Side-chain substitutions in an antibody Fv against a DUF1330 domain

The binder covered a surface of the target built from helices, neighbouring strands and the loop at the N-terminus, where exposed nonpolar side chains lay among charged ones. The target was a DUF1330 domain-containing protein from Pseudomonadota, and the binder was an antibody Fv. All structures and binding effects described here were computed with a model, not measured.

Target sequence: MALGDQEPVYMINLVRYRAEADYGGKAELAACTGREAYFQRYAPAFNQVAAGEDYSVFWVGNVRGVLVGTPDEAWDDIVIVRYSNFATLRRILENPAYEKNAALHRRAALADWKFIVTTQPDLPK

Starting design: VH: QVQLVESGGGSVQPGRSLRLSCEASGFDFFFANMHWVRQPPGKGLEWVSSIEAVDSTTAYADSVKGRFTISRDNARNSLYLQMNSLRLEDTAFYYCAKEFRRDVFTGLYEDYWGQGTLVTVSS VL: QSVLTQPPSASGTPGQRVTISCSGSSSNIGRYGVYWYQQLPGTAPKLLIYRNSERLSGVPDRFSGSRSGTSASLAISGLRSEDEADYYCAAFESRVRGKLVFGTGTKVTVL

Modelled complex:
């Protein structure tokens, strides 16, 4: 099924945090955990870059465990962000301010990341 | 239509450098993971390097680590391979390839490789 | 470094079935499955099979793939002269993010 130009997308972020945020030897920032870097540094920077764009946090979930599946899968949080369409996401990520001001914090925060495009289907009511 | 066009191959002496380029069109290069794969004449395929979409995370085969650098220019839809300290064993056709994934827009699975550019390292 | 092992050659007469094995490890084929490429002489590789057994659009159904644990197999039934090519298995490697591993390659000859 082709993705429509105006179809909203729900971006699934599966994240696993580093124990300590890793800025690759850049020592100008106070030490913090990966989770702290993600929510206290990356999220505010992302919101500034994306100001005026049509997006919203759809869901944030702390992973409590896996009831069915392999016990060694280790995601820490699930973050779902709705964008009005794929182009909205693309504009935010290709904005030079994203790379300059936000992306460094996400890279420092996350040990692993899956970024999955979904659309919300019409479900039976 | 998807195209991947490599350039920059040629003949060089050991210890010299070459830079390969690959121009991409017909797909969303910004979100594509890209690879260089080489094939010595008459021999098999050997993965060389990759660069991820978004963060530009790189990986290298052990045989080229420290000598080769993969990079991308998303504004120009271009992928590069800087090859320093070239050795005889680096002689090969070098292919630019888009990592196989389901296309977000079409929902189709498509495979795209360039036609390759020859690098010859000889004294 | 990790390499997927294939027989160097396989042959058959037109109409026969030819199979090509591919041996990997738990960190590649066992985790992410296998891809199969066909390379006709003088051309770039073309993907035939992804996710062990899924054919790319336009690939004849006489090409089939399977995986068992850390090993995989490509079968060509109804062998035709145009199937004469080199065939490579490939897999992503879980130990190194972004790394692909190719098989050693199998030359298929149609007799």
């Amino acid at each position: 099924m082709a993705l429509g130009d105006q179809e909203p997308v729900y971006m699934i972020n599966l994240v696993r945090y580093r124990a300590e945020a890793d800025y690759g030897g850049k020592a100008e920032l106070a030490a913090c955990t990966g989770r702290e870097a993600y929510f206290q540094r990356y999220a505010p920077a992302f919101n500034q870059v994306a100001a005026g764009e049509d997006y919203s946090v759809f869901w944030v979930g702390n992973v409590r465990g896996v009831l069915v599946g392999t016990p060694d899968e280790a995601w820490d949080d699930i973050v779902i962000v709705r964008y009005s369409n794929f182009a909205t996401l693309r504009r935010i990520l290709e904005n030079p301010a994203y790379e300059k001001n936000a992306a460094l914090h996400r890279r420092a925060a996350l040990a692993d990341w899956k970024f999955i495009v979904t659309t919300q289907p019409d479900l039976p009511k | 239509q998807v195209q991947l066009v490599e350039s920059g191959g040629g003949s060089v002496q050991p210890g010299r450098s070459l830079r390969l380029s690959c121009e991409a069109s017909g797909f969303d290069f910004f979100f594509a993971n890209m690879h260089w794969v080489r094939q010595p004449p008459g021999k098999g395929l050997e993965w060389v390097s990759s660069i991820e979409a978004v963060d530009s995370t790189t990986a290298y085969a052990d045989s080229v680590k420290g000598r080769f650098t993969i990079s991308r220019d998303n504004a120009r839809n271009s992928l590069y391979l800087q090859m320093n300290s070239l050795r005889l064993e680096d002689t090969a056709f070098y292919y630019c390839a888009k990592e196989f994934r389901r296309d977000v827009f079409t929902g189709l699975y498509e495979d795209y490789w360039g036609q390759g550019t020859l690098v010859t390292v000889s004294s | 470094q990790s390499v997927l092992t294939q027989p160097p050659s396989a042959s058959g007469t037109p109409g026969q079935r030819v199979t090509i094995s591919c041996s990997g490890s738990s960190s590649n084929i066992g985790r992410y499955g296998v891809y199969w490429y066909q390379q006709l002489p003088g051309t770039a590789p073309k993907l035939l099979i992804y996710r062990n057994s899924e054919r790319l659009s336009g690939v004849p159904d006489r090409f089939s793939g399977s995986r068992s644990g850390t090993s995989a197999s490509l079968a060509i039934s109804g062998l035709r002269s145009e199937d004469e090519a080199d065939y490579y298995c490939a897999a992503f490697e879980s130990r190194v993010r972004g790394k692909l591993v190719f098989g050693t390659g199998t030359k298929v000859t149609v007799l």

Numbering runs sequentially along each chain. Binder residues are marked VH or VL, and unmarked residues belong to the target.

In the starting model, VH Phe30 and VH Phe31 of CDR-H1 lay on the helix bearing Phe86 and Leu93, while VH Asp28 paired with Arg90. CDR-H2 faced Arg106, Arg107 and Trp113, and CDR-H3 reached Leu3, Phe86 and Val117. VL Arg97 formed a salt bridge with Asp112. Each step was made on the working design, the best one so far, and compared with it.

Step 1. Leucine was put in place of VH Phe105, a CDR-H3 residue that packed against Leu3 and Phe86 and shared a main-chain hydrogen bond with Leu3. The substitution made little difference to predicted binding, and the working design stayed as it was. Leucine kept the hydrogen bond and the Phe86 contact but no longer packed on Leu3, which suggested that this side-chain contact was dispensable.

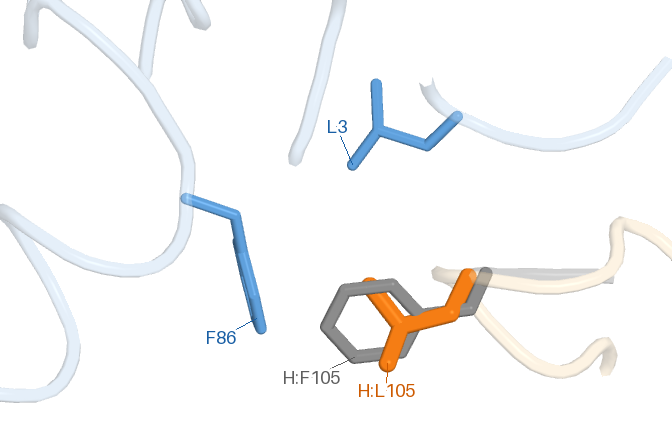
Leucine in place of VH Phe105 beside target Leu3 and Phe86, with the old side chain gray, the new one orange and target residues blue. Only one of the repeated predictions is pictured each time, with dashes for its possible hydrogen bonds; some don't hold up in repeat predictions, and the text doesn't count them.

Step 2. Leucine went in place of VH Asp55 in CDR-H2, and arginine in place of VH Leu108 in CDR-H3. The aspartate had formed salt bridges with Arg106 and Arg107, whereas VH Leu108 had no steady target contact. With both applied, predicted binding strengthened, and the pair entered the working design. VH Leu55 packed against Ala103, Arg106, Arg107 and Trp113 and made a backbone hydrogen bond with Arg107, while VH Arg108 made no lasting contact. Arginine has a nonpolar stem, and covering such surface may have been worth more than exposed salt bridges, though this step did not separate the two substitutions.

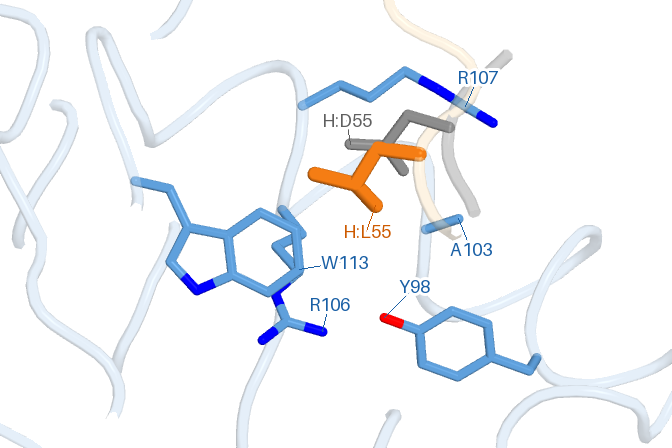
Leucine in place of VH Asp55, with target Ala103, Arg106, Arg107 and Trp113.

Step 3. Isoleucine was placed at two CDR-H2 positions, in place of VH Val54 and VH Thr57. The valine had rested on Leu93 and Trp113, and the threonine had no regular partner. This form performed better than the working design in the predictions, and both substitutions were carried forward. VH Ile54 kept the valine's contacts and also reached Phe115, while VH Ile57 only grazed Arg107. An extra carbon filling a hydrophobic recess was a plausible reason, but neither substitution was tested alone.

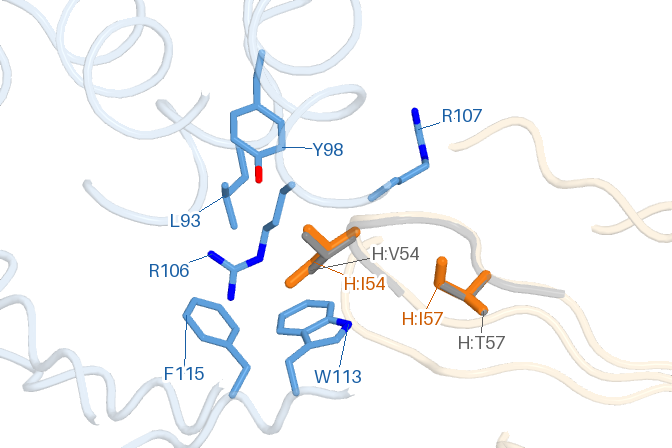
Isoleucine in place of VH Val54 and VH Thr57, with target Leu93, Arg107, Trp113 and Phe115.

Step 4. Asparagine was introduced in place of VH Phe30, which lay against Leu93 and Glu94, and isoleucine in place of VH Phe105, which contacted Leu3 and Phe86. The variant was expected to bind far more weakly and was set aside. The model could not place it on the target with confidence, so no new contacts could be read. A polar amide may have covered the helix poorly, or a β-branched residue may have disturbed CDR-H3, but the two possibilities could not be told apart.

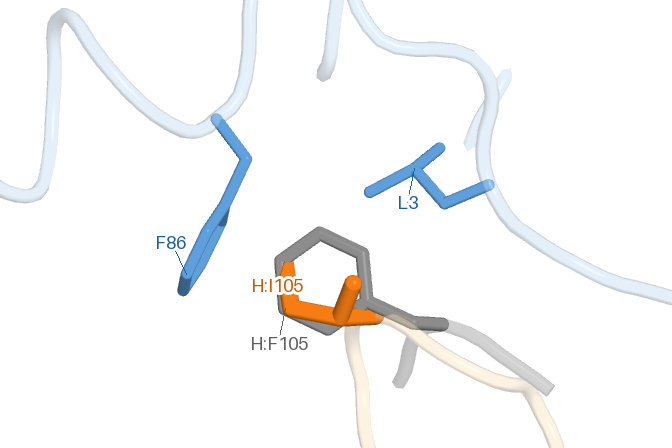
Isoleucine in place of VH Phe105, with target Leu3 and Phe86.

Step 5. Leucine was tried in place of VH Phe30, the partner of Leu93 and Glu94, with isoleucine in place of VH Leu55, which touched Ala103, Arg106, Arg107 and Trp113. Together they impaired predicted binding, and neither was kept. VH Leu30 still met Glu94 but lost Leu93, whereas VH Ile55 retained all the earlier contacts and added Tyr98. The uncovered Leu93 offered one explanation, although the altered branching at VH position 55 could also have carried a cost.

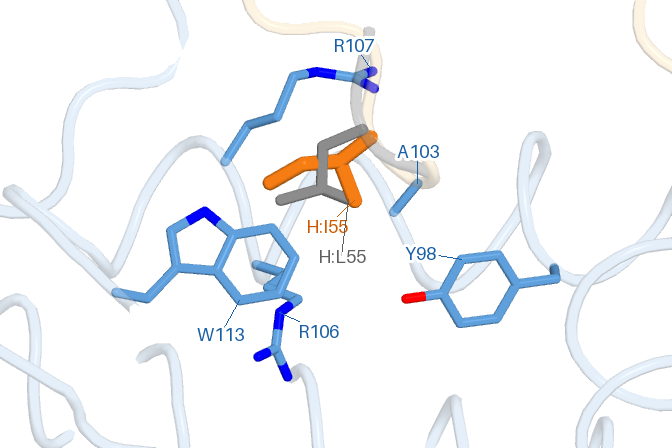
Isoleucine in place of VH Leu55, with target Tyr98, Ala103, Arg106, Arg107 and Trp113.

Step 6. Aspartate was restored, on its own, in place of VH Leu55, which sat between the two target arginines, Ala103 and Trp113. Modelled binding weakened, so leucine stayed. The salt bridges with Arg106 and Arg107 returned, but the contacts with Ala103 and Trp113 and the backbone hydrogen bond disappeared. VH Ile54 also lost Leu93, and VL Arg97 lost its salt bridge with Asp112. This single reversal supported leucine as a contributor in step 2, and suggested that nonpolar packing here helped seat the rest of the interface.

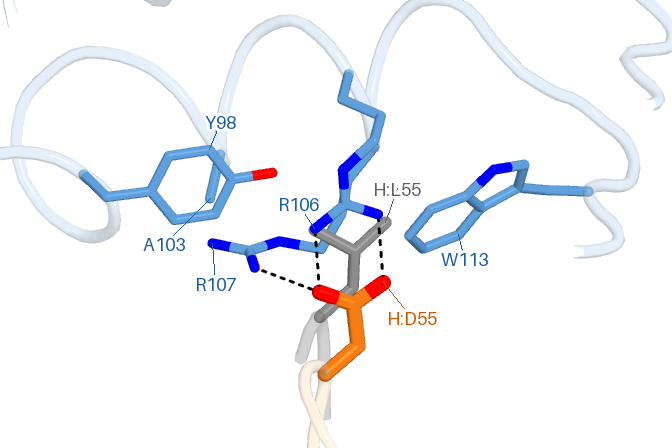
Aspartate in place of VH Leu55, with target Ala103, Arg106, Arg107 and Trp113.

Step 7. Methionine went in place of VH Phe31, whose ring touched Phe86, Leu89, Arg90 and Leu93, and tryptophan in place of VH Leu55, beside Trp113 and the arginines. This form fared far worse than the working design in the model and was dropped. No reliable bound arrangement emerged. The indole may have been too bulky, and flexible methionine may have been a poor stand-in for a flat ring, but there were no contacts to support either idea.

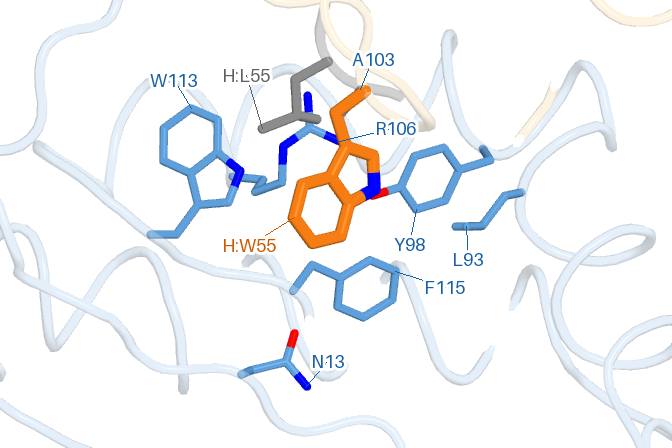
Tryptophan in place of VH Leu55, with target Tyr98, Ala103, Arg106, Trp113 and Phe115.

Step 8. Valine alone was put in place of VH Phe31, which spanned Phe86, Leu89, Arg90 and Leu93. The variant was expected to bind more weakly, and phenylalanine was retained. Valine reached only Phe86, and VH Ile54 lost its contact with Phe115. Being hydrophobic was apparently not enough at this position, where the side chain also needed the breadth to cover successive turns of the helix.

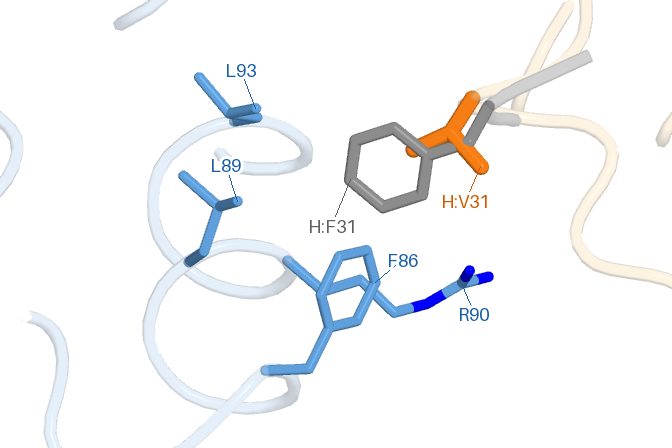
Valine in place of VH Phe31, with target Phe86, Leu89, Arg90 and Leu93.

Step 9. Tyrosine was introduced in place of VH Phe105, which packed on Leu3 and Phe86. It improved predicted binding and became part of the working design. Tyrosine kept the main-chain hydrogen bond with Leu3 and the packing on Phe86, but gave up the packing on Leu3, and its hydroxyl had no evident partner. Leucine had shown the same pattern in step 1 without a gain, so the contacts did not explain the result.

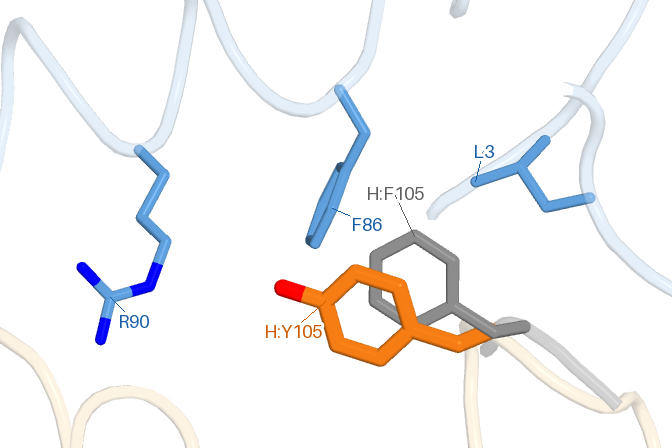
Tyrosine in place of VH Phe105, with target Leu3, Phe86 and Arg90.

Step 10. Leucine was put in place of VH Met34, a CDR-H1 residue with no steady target contact, and aspartate in place of VH Leu55, the neighbour of Ala103, Trp113 and the arginines. With these applied, computed binding weakened, and the working design was unchanged. VH Leu34 gained no contact, while aspartate again traded broad packing for salt bridges with Arg106 and Arg107. VH Ile54 lost Leu93, and VL Arg97 lost a hydrogen bond to the Trp113 backbone and its proximity to the like-charged Lys114. The resemblance to step 6 suggested that aspartate could account for the decline.

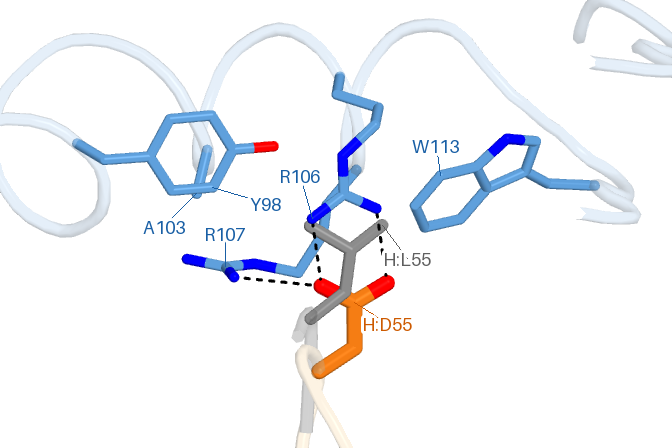
Aspartate in place of VH Leu55, shown with target Tyr98, Ala103, Arg106, Arg107 and Trp113.

Step 11. Tyrosine went in place of VH Phe30, which lay on Arg90, Leu93 and Glu94, and methionine in place of VL Arg31, a CDR-L1 residue paired with Asp72. The predictions put this form far below the working design, and it was discarded. VH Tyr30 kept Leu93 and Glu94 and hydrogen-bonded to the Leu93 backbone, but lost Arg90. VL Met31 had no lasting contact. Removing the salt bridge may have loosened the light chain's hold, although the tyrosine could have shared the blame.

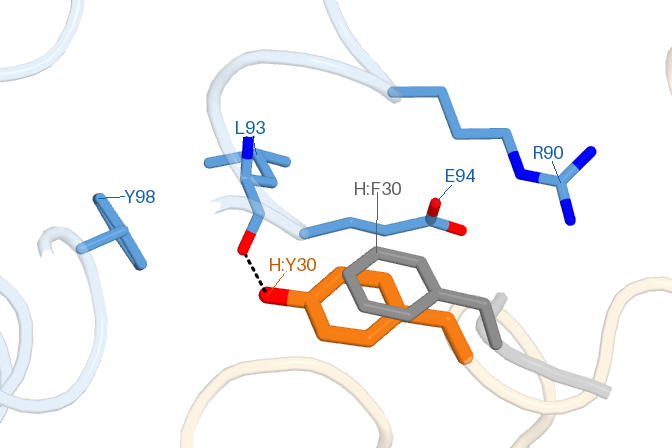
Tyrosine in place of VH Phe30, with target Arg90, Leu93, Glu94 and Tyr98.

Step 12. Valine was put in place of VH Ile54, which contacted Leu93, Trp113 and Phe115, and asparagine in place of VH Leu55, which contacted Ala103, Arg106, Arg107 and Trp113. The variant was expected to bind much more weakly and was not kept. Both new residues packed only on Trp113, though asparagine also hydrogen-bonded to Arg106. VL Arg97 again lost its link to the Trp113 backbone. One polar contact seemed a poor exchange for the nonpolar coverage that the two positions had provided together.

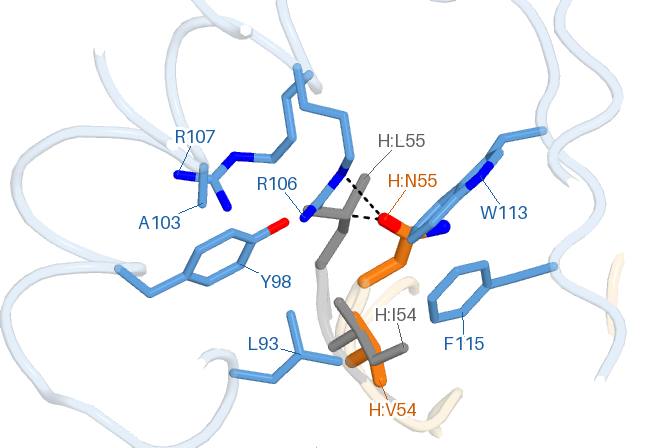
Valine in place of VH Ile54 and asparagine in place of VH Leu55, with target Leu93, Arg106, Trp113 and Phe115.

Step 13. Phenylalanine alone was tried in place of VH Leu55, at its site among Ala103, Arg106, Arg107 and Trp113. It severely impaired predicted binding, so leucine remained. The ring reached Tyr98 and Phe115 and kept Arg106 and Trp113, but lost Ala103 and Arg107, including the backbone hydrogen bond. VH Phe31 also came away from Leu93, and VH Ile54 from Trp113. The larger side chain probably won its new contacts by displacing its neighbours.

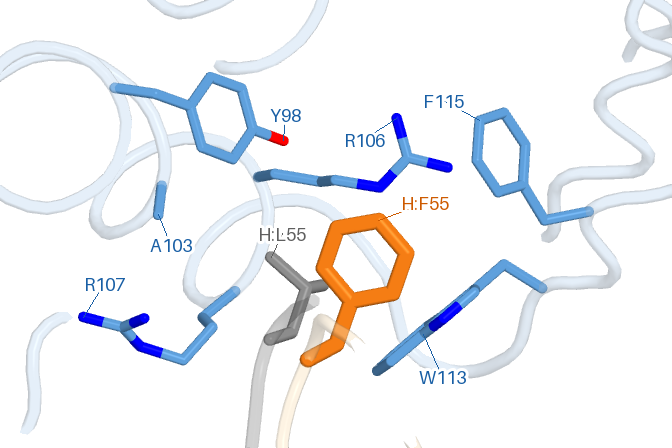
Phenylalanine in place of VH Leu55, with target Tyr98, Arg106, Trp113 and Phe115.

Step 14. Proline was introduced in place of VH Glu52, a CDR-H2 residue that only brushed Trp113, and isoleucine in place of VH Leu55, which packed on Trp113, Ala103 and both arginines. Modelled binding fell sharply, and the pair was rejected. The binder shifted on the target, VH Pro52 had no steady contact, and VH Ile55 held only Trp113. Because isoleucine had kept its contacts in step 5, proline may have reshaped the loop through its constrained backbone, though it was not tested alone.

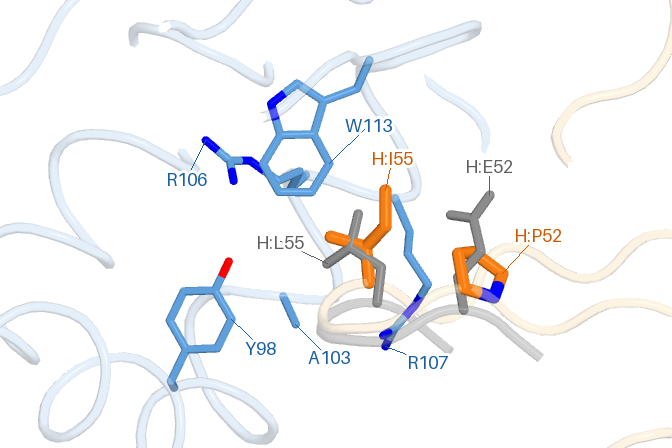
Proline in place of VH Glu52 and isoleucine in place of VH Leu55, with target Ala103, Arg106, Arg107 and Trp113.

Step 15. Valine went in place of VH Phe31, then touching Phe86, Arg90 and Leu93, and isoleucine in place of VH Val104, a CDR-H3 residue against Phe86 and Val117. This form performed worse than the working design in the model and was not adopted. VH Ile104 had the same partners as before. VH Val31 reached only Phe86 and VH Ile54 lost Phe115, as in step 8, so the missing ring was probably sufficient explanation.

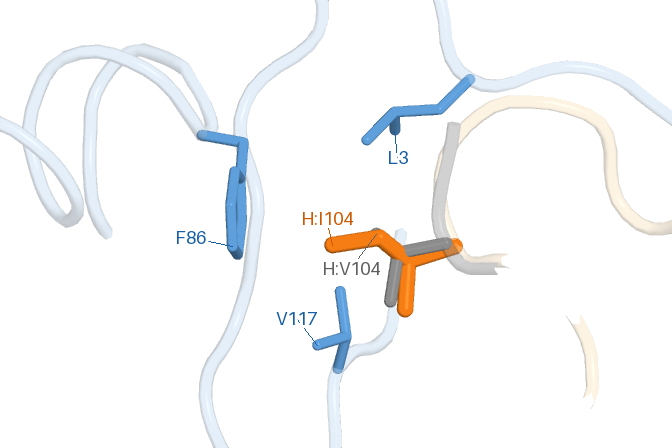
Isoleucine in place of VH Val104, with target Leu3, Phe86 and Val117.

The best design overall was the one from step 9, carrying VH Ile54, VH Leu55, VH Ile57, VH Tyr105 and VH Arg108. It was predicted to bind far better than the starting design, with a confidently modelled interface.

Final design: VH: QVQLVESGGGSVQPGRSLRLSCEASGFDFFFANMHWVRQPPGKGLEWVSSIEAILSITAYADSVKGRFTISRDNARNSLYLQMNSLRLEDTAFYYCAKEFRRDVYTGRYEDYWGQGTLVTVSS VL: QSVLTQPPSASGTPGQRVTISCSGSSSNIGRYGVYWYQQLPGTAPKLLIYRNSERLSGVPDRFSGSRSGTSASLAISGLRSEDEADYYCAAFESRVRGKLVFGTGTKVTVL

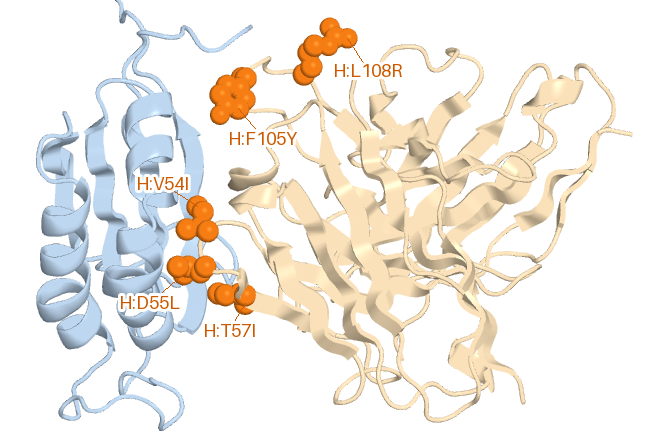
The whole final complex, with the target pale blue, the binder pale orange and the side chains that differ from the start as orange spheres.

The predictions favored broad, well-fitted nonpolar coverage of Phe86, Leu93, Trp113 and Phe115. On the helix, this meant phenylalanine at VH position 31 and, on evidence from paired substitutions only, at VH position 30. In CDR-H2 they favored isoleucine at VH position 54, likewise never isolated, and leucine at VH position 55, packed against Trp113 and the two arginines. In CDR-H3, VH Val104 covered Phe86 and Val117, and tyrosine was preferred at VH position 105, with its main chain bonded to Leu3. Salt bridges from VH Asp28 to Arg90, VL Arg31 to Asp72 and VL Arg97 to Asp112 completed the interface, although their individual worth was not established.

The predictions argued against shrinking the CDR-H1 rings and, less certainly, against proline in CDR-H2 or removal of the VL Arg31 charge. Above all, they disfavored polar or bulky aromatic residues at VH position 55, where a fitted aliphatic side chain served better than the seemingly obvious acidic partner for the target's arginines.